Mutating an antibody Fv against an acyl carrier protein

The target was acyl carrier protein from Metakinetoplastina: MLRVAPRAAVVLAASHRCYADHSESATRSGQYLLNKDDVLTRVLEVVKNFEKVDAAKVTPESHFINDLGLDSLDVVEVVMALEQEFILDIPDHDAEKIQSIQDAVEYIAQNPMSK

The starting Fv, numbered sequentially along its heavy (H:) and light (L:) chains, was: VH: QVQLVQSGAEVKKPGSSVKVSCKASGGSISDFALSWVRQAPGQGLEWMGWIIPIYGSTNYAQKFQGRVIITADESSNTAYMELNSLKSEDTAVYYCAKRGGSYSGGSAFEARRPLDIWGQGTMVTVSS VL: DIVLTQTPLSLPVSLGDQASISCRSSQSLPPHILLRLLHWYLQKPGQSPKLLIYKGSNRASGVPDRFSGSGSGTDFTLKISRVEAEDLGVYFCSQGAKGFRLTFGAGTKLELK

Co-folded model of the target and the binder:
């Protein structure tokens, strides 16, 4: 047998890629310098550790205001905590668009300055 | 183009209160975060607190907690700082200053910007 | 809670000198965040403070390029390459903290020898 790509681990990676097709638009605009699953894990930890957030309510789809009950100033502090984690300086114009876990992951994963 | 114009100088007795006004023009007071900063004669700058009128939120420096009340009246486009139980050590020039850019268009992210527009200051003298 | 330590408190100069003013932060945050939160103000005699440098190194509108700011870790520096008479006054650093609170340094008075 040749080296077979479709193993259980490869299938998980493939389904991750399929799920992330829109987020894998790195083929069209720029590369994701960080693995999106790793970014998601780190974003989830930042948000779960935020003082006003009930960690049990946090999901990959959570909206900061609508689902987690944060106000607009709390969102500013969450974005600043993400800038700490990923060593970023997010311009206000871009930061204003980050309203959910998904928004944060997409921005951070495509940003070439993320660490 | 935003301008902040403060009320005139005041002379107060110990134990009384003062309320300094800060009227905005060239923009709505609800569109920015506004801080109060004081400066005793020959001394440095001391931050007292901020208000973000659109959220009705305030935050006060610990030194002034319980003595300072910062408010805003959107209908008159004016912010106020009230300092109670005045002591001679409260003799200072009191400034209002806004955070953020010089344009209206209020975003919560403006709260992380420097103080870019300052009022002219209001001298408050506390003496018996 | 945060302390900004400015040095020197008084800086006598001759016109045309290079001047350097330091600010040290007591905050325990990553350097890139500390830099973003650090600003410099100039208060000329009899005037309100005016924003000079923001986010550690960006000149405010109308500020000449002889002013520059930089930072390393918790240490921040304002430099004036050639002091002019209009530069005299008191320089304050400020830094933001949690809850969008502010702290000022004690100030550095730039004055003629």
């Amino acid at each position: 047998m040749l080296r077979v790509a479709p193993r259980a681990a490869v299938v998980l990676a493939a389904s991750h890629r399929c799920y992330a097709d829109h987020s894998e638009s790195a083929t069209r605009s720029g590369q994701y310098l960080l693995n999106k699953d790793d970014v998601l894990t780190r974003v989830l930890e930042v948000v779960k550790n935020f003082e006003k957030v009930d960690a049990a309510k946090v999901t990959p789809e959570s909206h900061f205001i609508n689902d987690l009950g944060l106000d607009s100033l709390d969102v500013v502090e969450v974005v600043m905590a993400l800038e700490q984690e990923f060593i970023l300086d997010i311009p206000d114009h871009d930061a204003e668009k980050i309203q959910s876990i998904q928004d944060a992951v997409e921005y951070i994963a495509q940003n070439p300055m993320s660490k | 183009q935003v301008q902040l114009v403060q009320s005139g100088a005041e002379v107060k007795k110990p134990g009384s209160s003062v309320k300094v006004s800060c009227k905005a023009s060239g923009g709505s007071i609800s569109d920015f975060a506004l801080s109060w900063v004081r400066q005793a004669p020959g001394q440095g700058l001391e931050w007292m607190g901020w208000i973000i009128p659109i959220y009705g939120s305030t935050n006060y420096a610990q030194k002034f907690q319980g003595r300072v009340i910062i408010t805003a009246d959107e209908s008159s486009n004016t912010a106020y700082m009230e300092l109670n139980s005045l002591k001679s050590e409260d003799t200072a020039v009191y400034y209002c200053a806004k955070r953020g850019g010089s344009y209206s268009g209020g975003s919560a992210f403006e709260a992380r910007r420097p103080l870019d527009i300052w009022g002219q200051g209001t001298m408050v003298t506390v003496s018996s | 809670d945060i302390v900004l330590t400015q040095t020197p408190l008084s800086l006598p100069v001759s016109l045309g000198d290079q001047a350097s003013i330091s600010c040290r932060s007591s905050q325990s945050l990553p350097p890139h965040i500390l830099l973003r939160l650090l600003h410099w103000y100039l208060q000329k005699p009899g005037q309100s403070p005016k924003l000079l440098i923001y986010k550690g190194s960006n000149r405010a509108s109308g500020v000449p390029d002889r002013f520059s700011g930089s930072g390393s870790g918790t240490d921040f520096t304002l430099k004036i390459s050639r002091v002019e008479a209009e530069d005299l006054g008191v320089y304050f650093c400020s830094q933001g903290a949690k809850g969008f609170r502010l702290t000022f340094g004690a100030g550095t008075k730039l004055e003629l020898k």

All structures and effects were computed, not measured by experiment.

Swapping in H:W50L/L:G99K left a weaker predicted binder than the starting design. H:W50 had rested against target L73 (target residues carry no prefix), and the smaller leucine found no steady partner. The lysine only grazed E77, as the glycine had, so lost hydrophobic contact was the likelier cause.

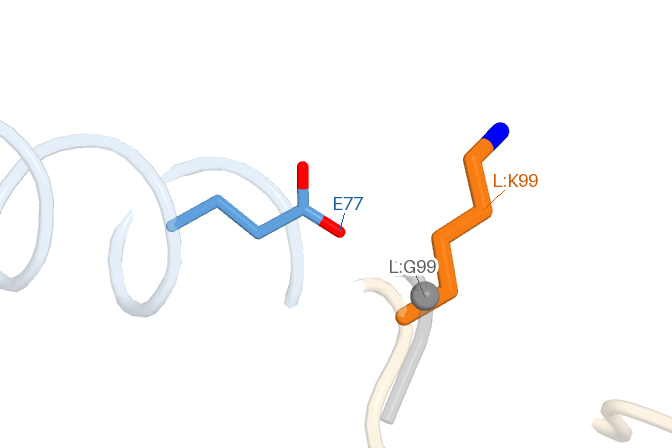
L:G99K is shown beside target E77, with the old side chain gray, the new one orange and target residues blue. In every panel, a dashed line is a polar contact in that particular model; the text goes by what most predictions agree on, which may be fewer bonds.

The H:Y55L/L:R36N substitutions sharply reduced predicted affinity, and no reliable bound structure emerged. H:Y55 had lain against S72, while L:R36 had formed salt bridges with E83 and D89. A short, neutral asparagine probably could not replace those charge pairs.

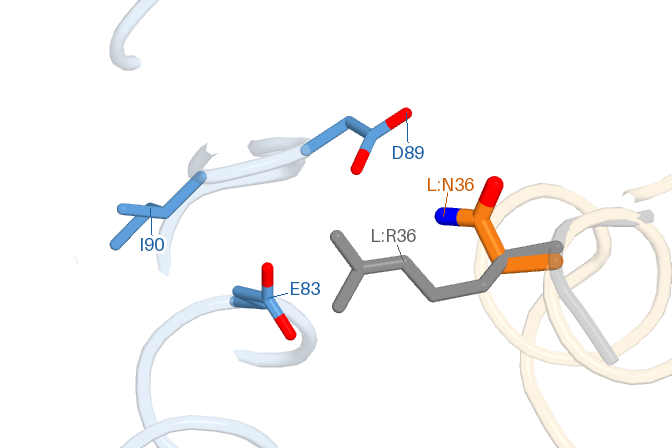
L:R36N is overlaid on the earlier pose near target E83, D89 and I90.

Two light-chain mutations, L:K55H/L:F100I, greatly weakened modelled binding and left the Fv's placement uncertain. L:K55 had no steady contact, whereas L:F100 had covered L73, V76, E77 and M80. Removing the ring from this largely hydrophobic patch was the more plausible cause.

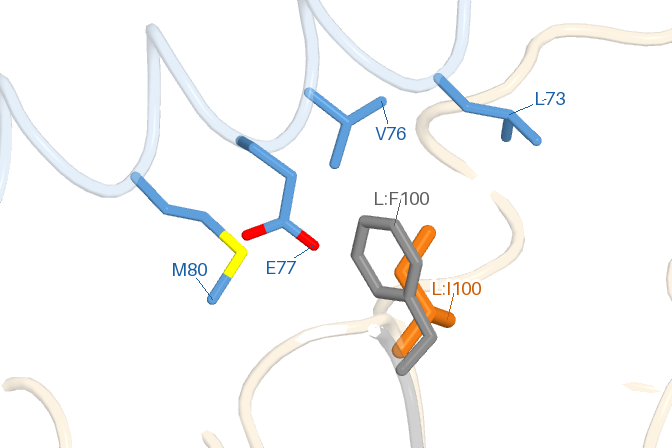
L:F100I is shown with target L73, V76, E77 and M80.

Variant H:F109W/L:P30Y behaved as a poorer binder in the prediction. Tryptophan kept the phenylalanine's contacts with V76, V79, A95 and E96 but lost D92, and tyrosine met Q84 as proline had. L:K55 gained a salt bridge to D92 and L:R36 settled against D89, yet H:R112 lost its hydrogen bond to the I90 backbone. The added bulk may have shifted the neighbouring loops.

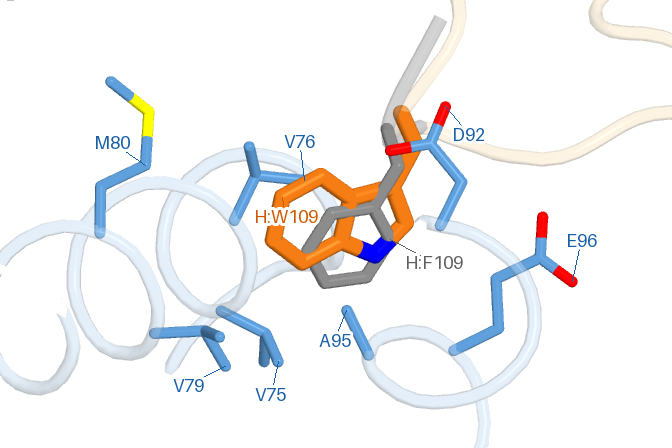
H:F109W is shown among target V76, V79, D92, A95 and E96.

The binder with H:S57N/H:F109L was expected to bind far less tightly than the best design so far, still the starting one. It had no dependable pose. H:S57 had only brushed L73, so suspicion fell on H:F109, whose broad contact leucine might be too small to reproduce.

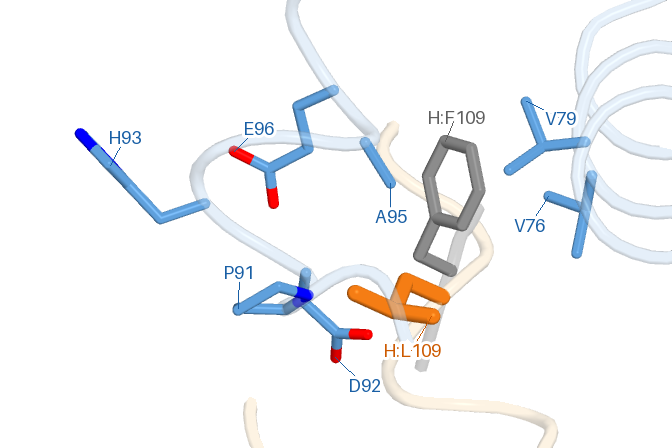
H:F109L is overlaid on the earlier pose near target V76, V79, D92, A95 and E96.

Introducing H:F109I/L:G99V gave a much weaker predicted binder with no settled orientation. Isoleucine is hydrophobic, but its branched shape may have suited V76, V79 and A95 less well than a flat ring. Valine could also have strained the loop where glycine had skimmed E77.

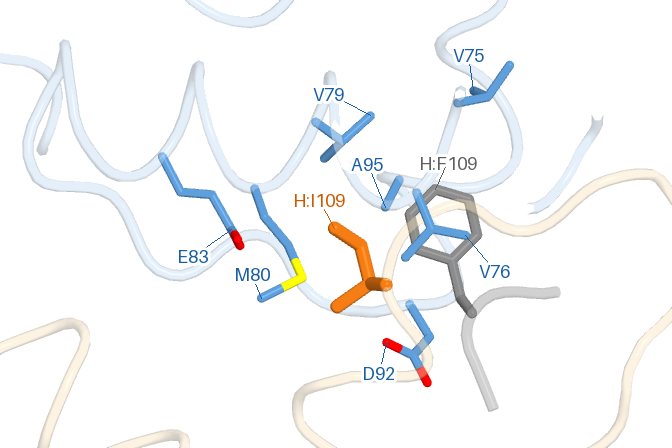
H:F109I is overlaid on the earlier pose near target V76, V79, D92 and A95.

The L:P30K/L:R36Y substitutions cut computed affinity severely, leaving no trustworthy complex. L:P30 had touched Q84, and L:R36 had paired with E83 and D89. Tyrosine, like asparagine earlier, lacks the charge those acids attract, and the added lysine apparently did not compensate.

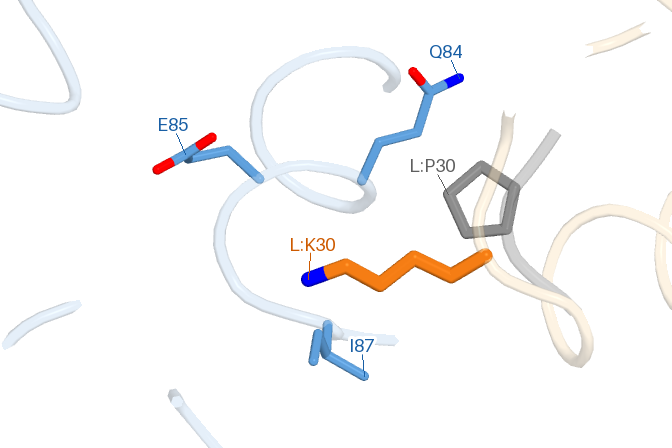
L:P30K is shown with target Q84, E85 and I87.

Mutations in CDR-H2 and CDR-L3, H:I52K/L:K98L, greatly weakened predicted binding, and the new contacts could not be established. The first put a charge where isoleucine had met hydrophobic L73, and the second removed the charge that had paired with E51. Either mismatch could have been responsible.

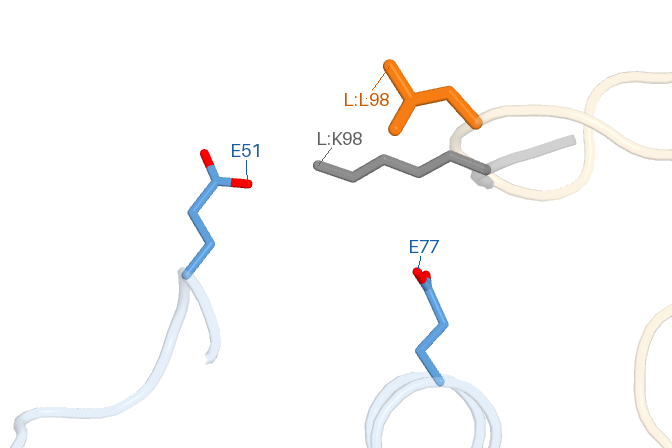
L:K98L is overlaid on the earlier pose near target E51 and E77.

Variant H:Y55L/L:G99A was modelled as a weaker binder. Leucine contacted L73 in place of the tyrosine's S72, alanine made a backbone hydrogen bond to E77, and H:R112 picked up V76. These gains made the result hard to explain from contacts, though losing the tyrosine ring may have outweighed them.

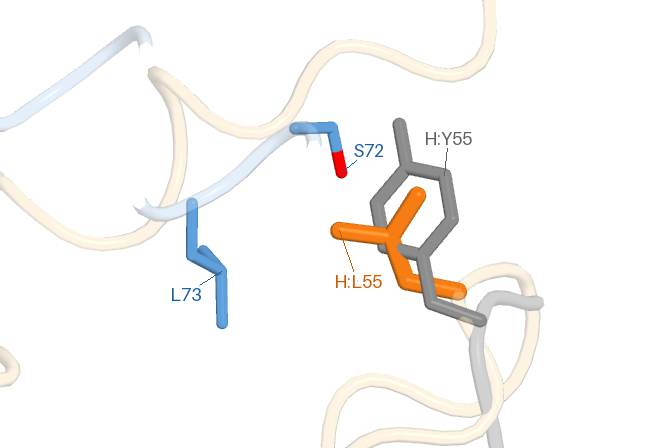
H:Y55L is shown near target S72 and L73, with the old binder overlaid on the new pose.

With H:I52P/L:F100Y, the Fv was expected to hold the target far more loosely, and its position was unresolved. Both original residues had touched L73. Proline may have distorted CDR-H2, or the tyrosine hydroxyl may have been poorly accommodated near V76 and M80.

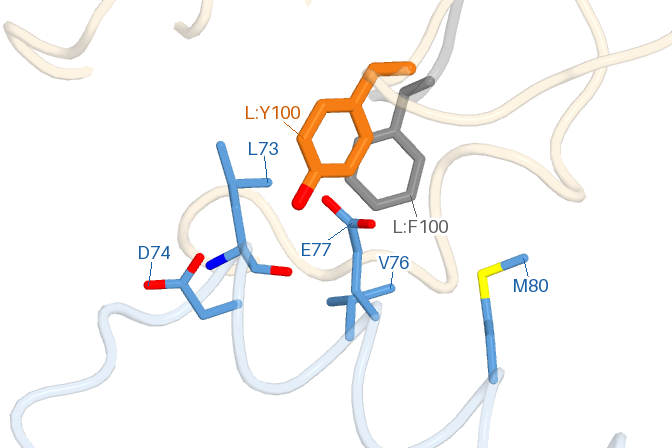
L:F100Y is overlaid on the earlier pose near target L73, V76, E77 and M80.

Swapping in L:L37Y/L:F100W produced a far weaker predicted binder without a credible pose. L:L37 had just reached M80, against which L:F100 also lay. Enlarging both side chains may have overcrowded that patch.

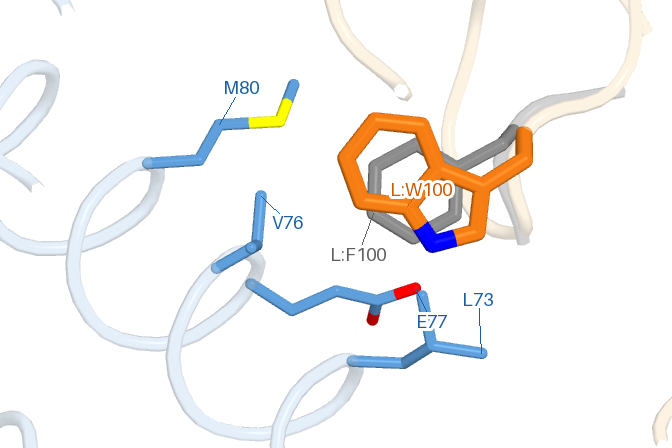
L:F100W is shown with target L73, V76, E77 and M80.

The H:F109N/L:P30T substitutions lowered modelled affinity steeply, and no clear binding arrangement remained. Small, polar asparagine was probably a poor substitute for the ring against V76, V79 and A95. The effect of threonine beside Q84 could not be separated out.

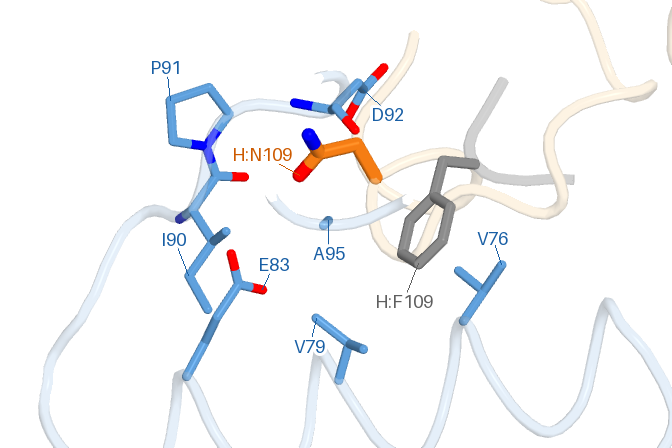
H:F109N is overlaid on the earlier pose near target V76, V79, D92 and A95.

The light-chain pair L:P30S/L:G99R strengthened predicted binding and replaced the starting design as the best so far. Serine preserved the proline's contact with Q84. Where glycine had hardly reached E77, arginine formed salt bridges with D71 and D74, lay along L73 and made a backbone hydrogen bond to E77, while H:R112 added contact with V76. The arginine probably drove the gain despite the like charge of nearby target K52, although it was not tested alone. Lysine here had made no such bridges, suggesting that arginine's reach and forked tip mattered as well as its charge.

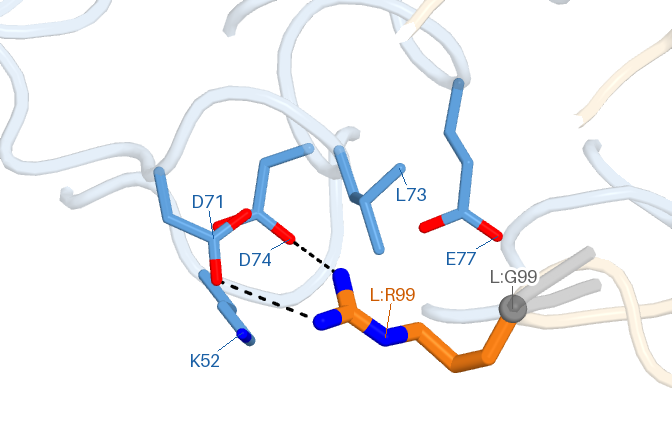
L:G99R is shown with target K52, D71, L73, D74 and E77, with the old binder overlaid on the new pose.

Variant H:F109N/L:L29V, built on that design, was computed to be a severely compromised binder and could not be placed reliably. L:L29 had made only glancing contact with Q84, so losing the H:F109 ring again seemed the main problem.

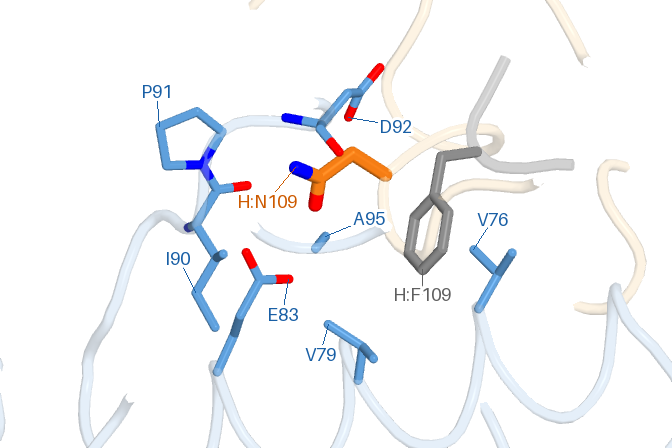
H:F109N is superimposed on the earlier pose beside target V76, V79, D92 and A95.

The binder with H:F109Y/L:S30T was predicted to bind much less tightly than the best design so far. It adopted a different pose, in which tyrosine lay against E77 instead of V76, V79, D92, A95 and E96, and threonine lost the serine's contact with Q84. The original site may have had no room for an extra hydroxyl.

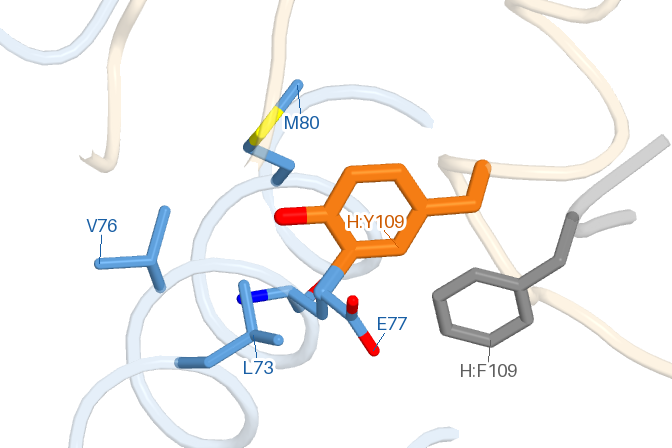
H:F109Y is shown with target L73, V76, E77 and M80, with the old binder overlaid on the new pose.

Introducing H:I54S/L:L29F yielded a stronger predicted binder, and both mutations were carried forward. Phenylalanine sat against Q84, which leucine had only brushed, while neither H:I54 nor its replacement made steady contact. Meanwhile H:I52 left L73, H:R112 lost its salt bridge to E83, and L:S30 stopped packing against Q84, though it was hydrogen-bonded to it. The ring's larger surface may have outweighed these losses, but an indirect contribution from H:I54S remained possible.

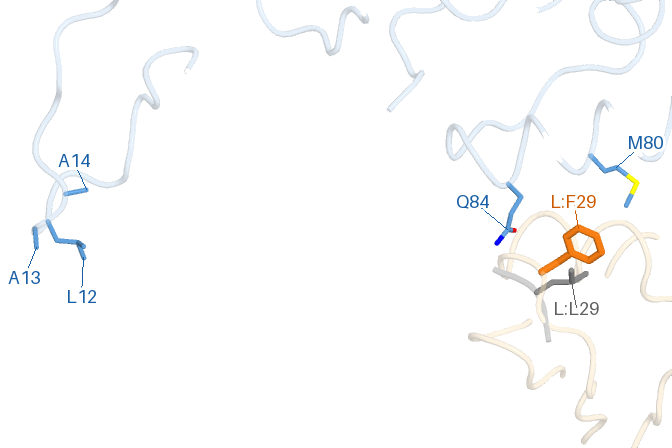
L:L29F is shown with target L12, A13, A14, M80 and Q84.

The H:Y55I/L:K98R substitutions reduced predicted affinity and were not kept. Tyrosine had covered S72 and L73, whereas isoleucine scarcely reached S72. Arginine retained the lysine's charge yet lost the E51 salt bridge and merely skimmed E77, and L:F29 came away from Q84. Recovered contacts, H:F109 with D92 and H:R112 with E83 and the I90 backbone, apparently did not make up the difference.

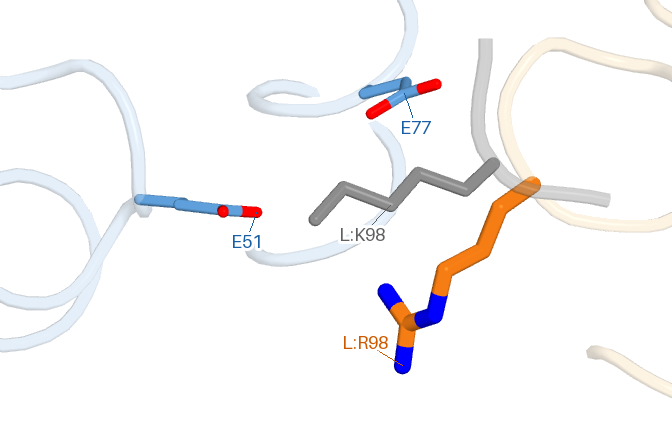
L:K98R is shown with target E51 and E77.

The best design overall, predicted to bind far better than the start, carried H:I54S/L:L29F/L:P30S/L:G99R: VH: QVQLVQSGAEVKKPGSSVKVSCKASGGSISDFALSWVRQAPGQGLEWMGWIIPSYGSTNYAQKFQGRVIITADESSNTAYMELNSLKSEDTAVYYCAKRGGSYSGGSAFEARRPLDIWGQGTMVTVSS VL: DIVLTQTPLSLPVSLGDQASISCRSSQSFSPHILLRLLHWYLQKPGQSPKLLIYKGSNRASGVPDRFSGSGSGTDFTLKISRVEAEDLGVYFCSQGAKRFRLTFGAGTKLELK

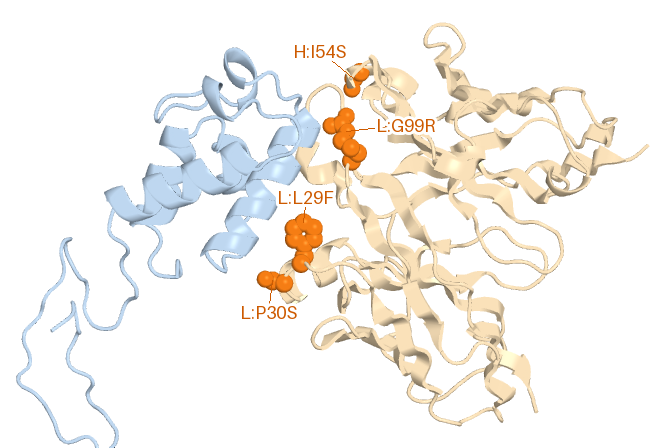
The whole final complex is shown with the target pale blue, the binder pale orange and side chains that differ from the start as orange spheres.

The predictions favored a hydrophobic centre surrounded by positive charges. Phenylalanines at H:F109 and L:F100 covered the patch around L73, V76, V79, M80 and A95, with aromatic H:W50 and H:Y55 flanking L73. Around them, L:R99 paired with D71 and D74, L:R36 with E83 and D89, L:K98 with E51, and H:R112 with D92. Near Q84, the favored combination was a ring at L:F29 and a small hydrogen-bonding residue at L:S30.

Because mutations came in pairs, individual preferences remained inferences. Still, the predictions consistently disfavored variants that replaced either central phenylalanine, even with another aromatic, traded the flanking rings for aliphatic side chains, or altered the salt-bridging L:R36 or L:K98.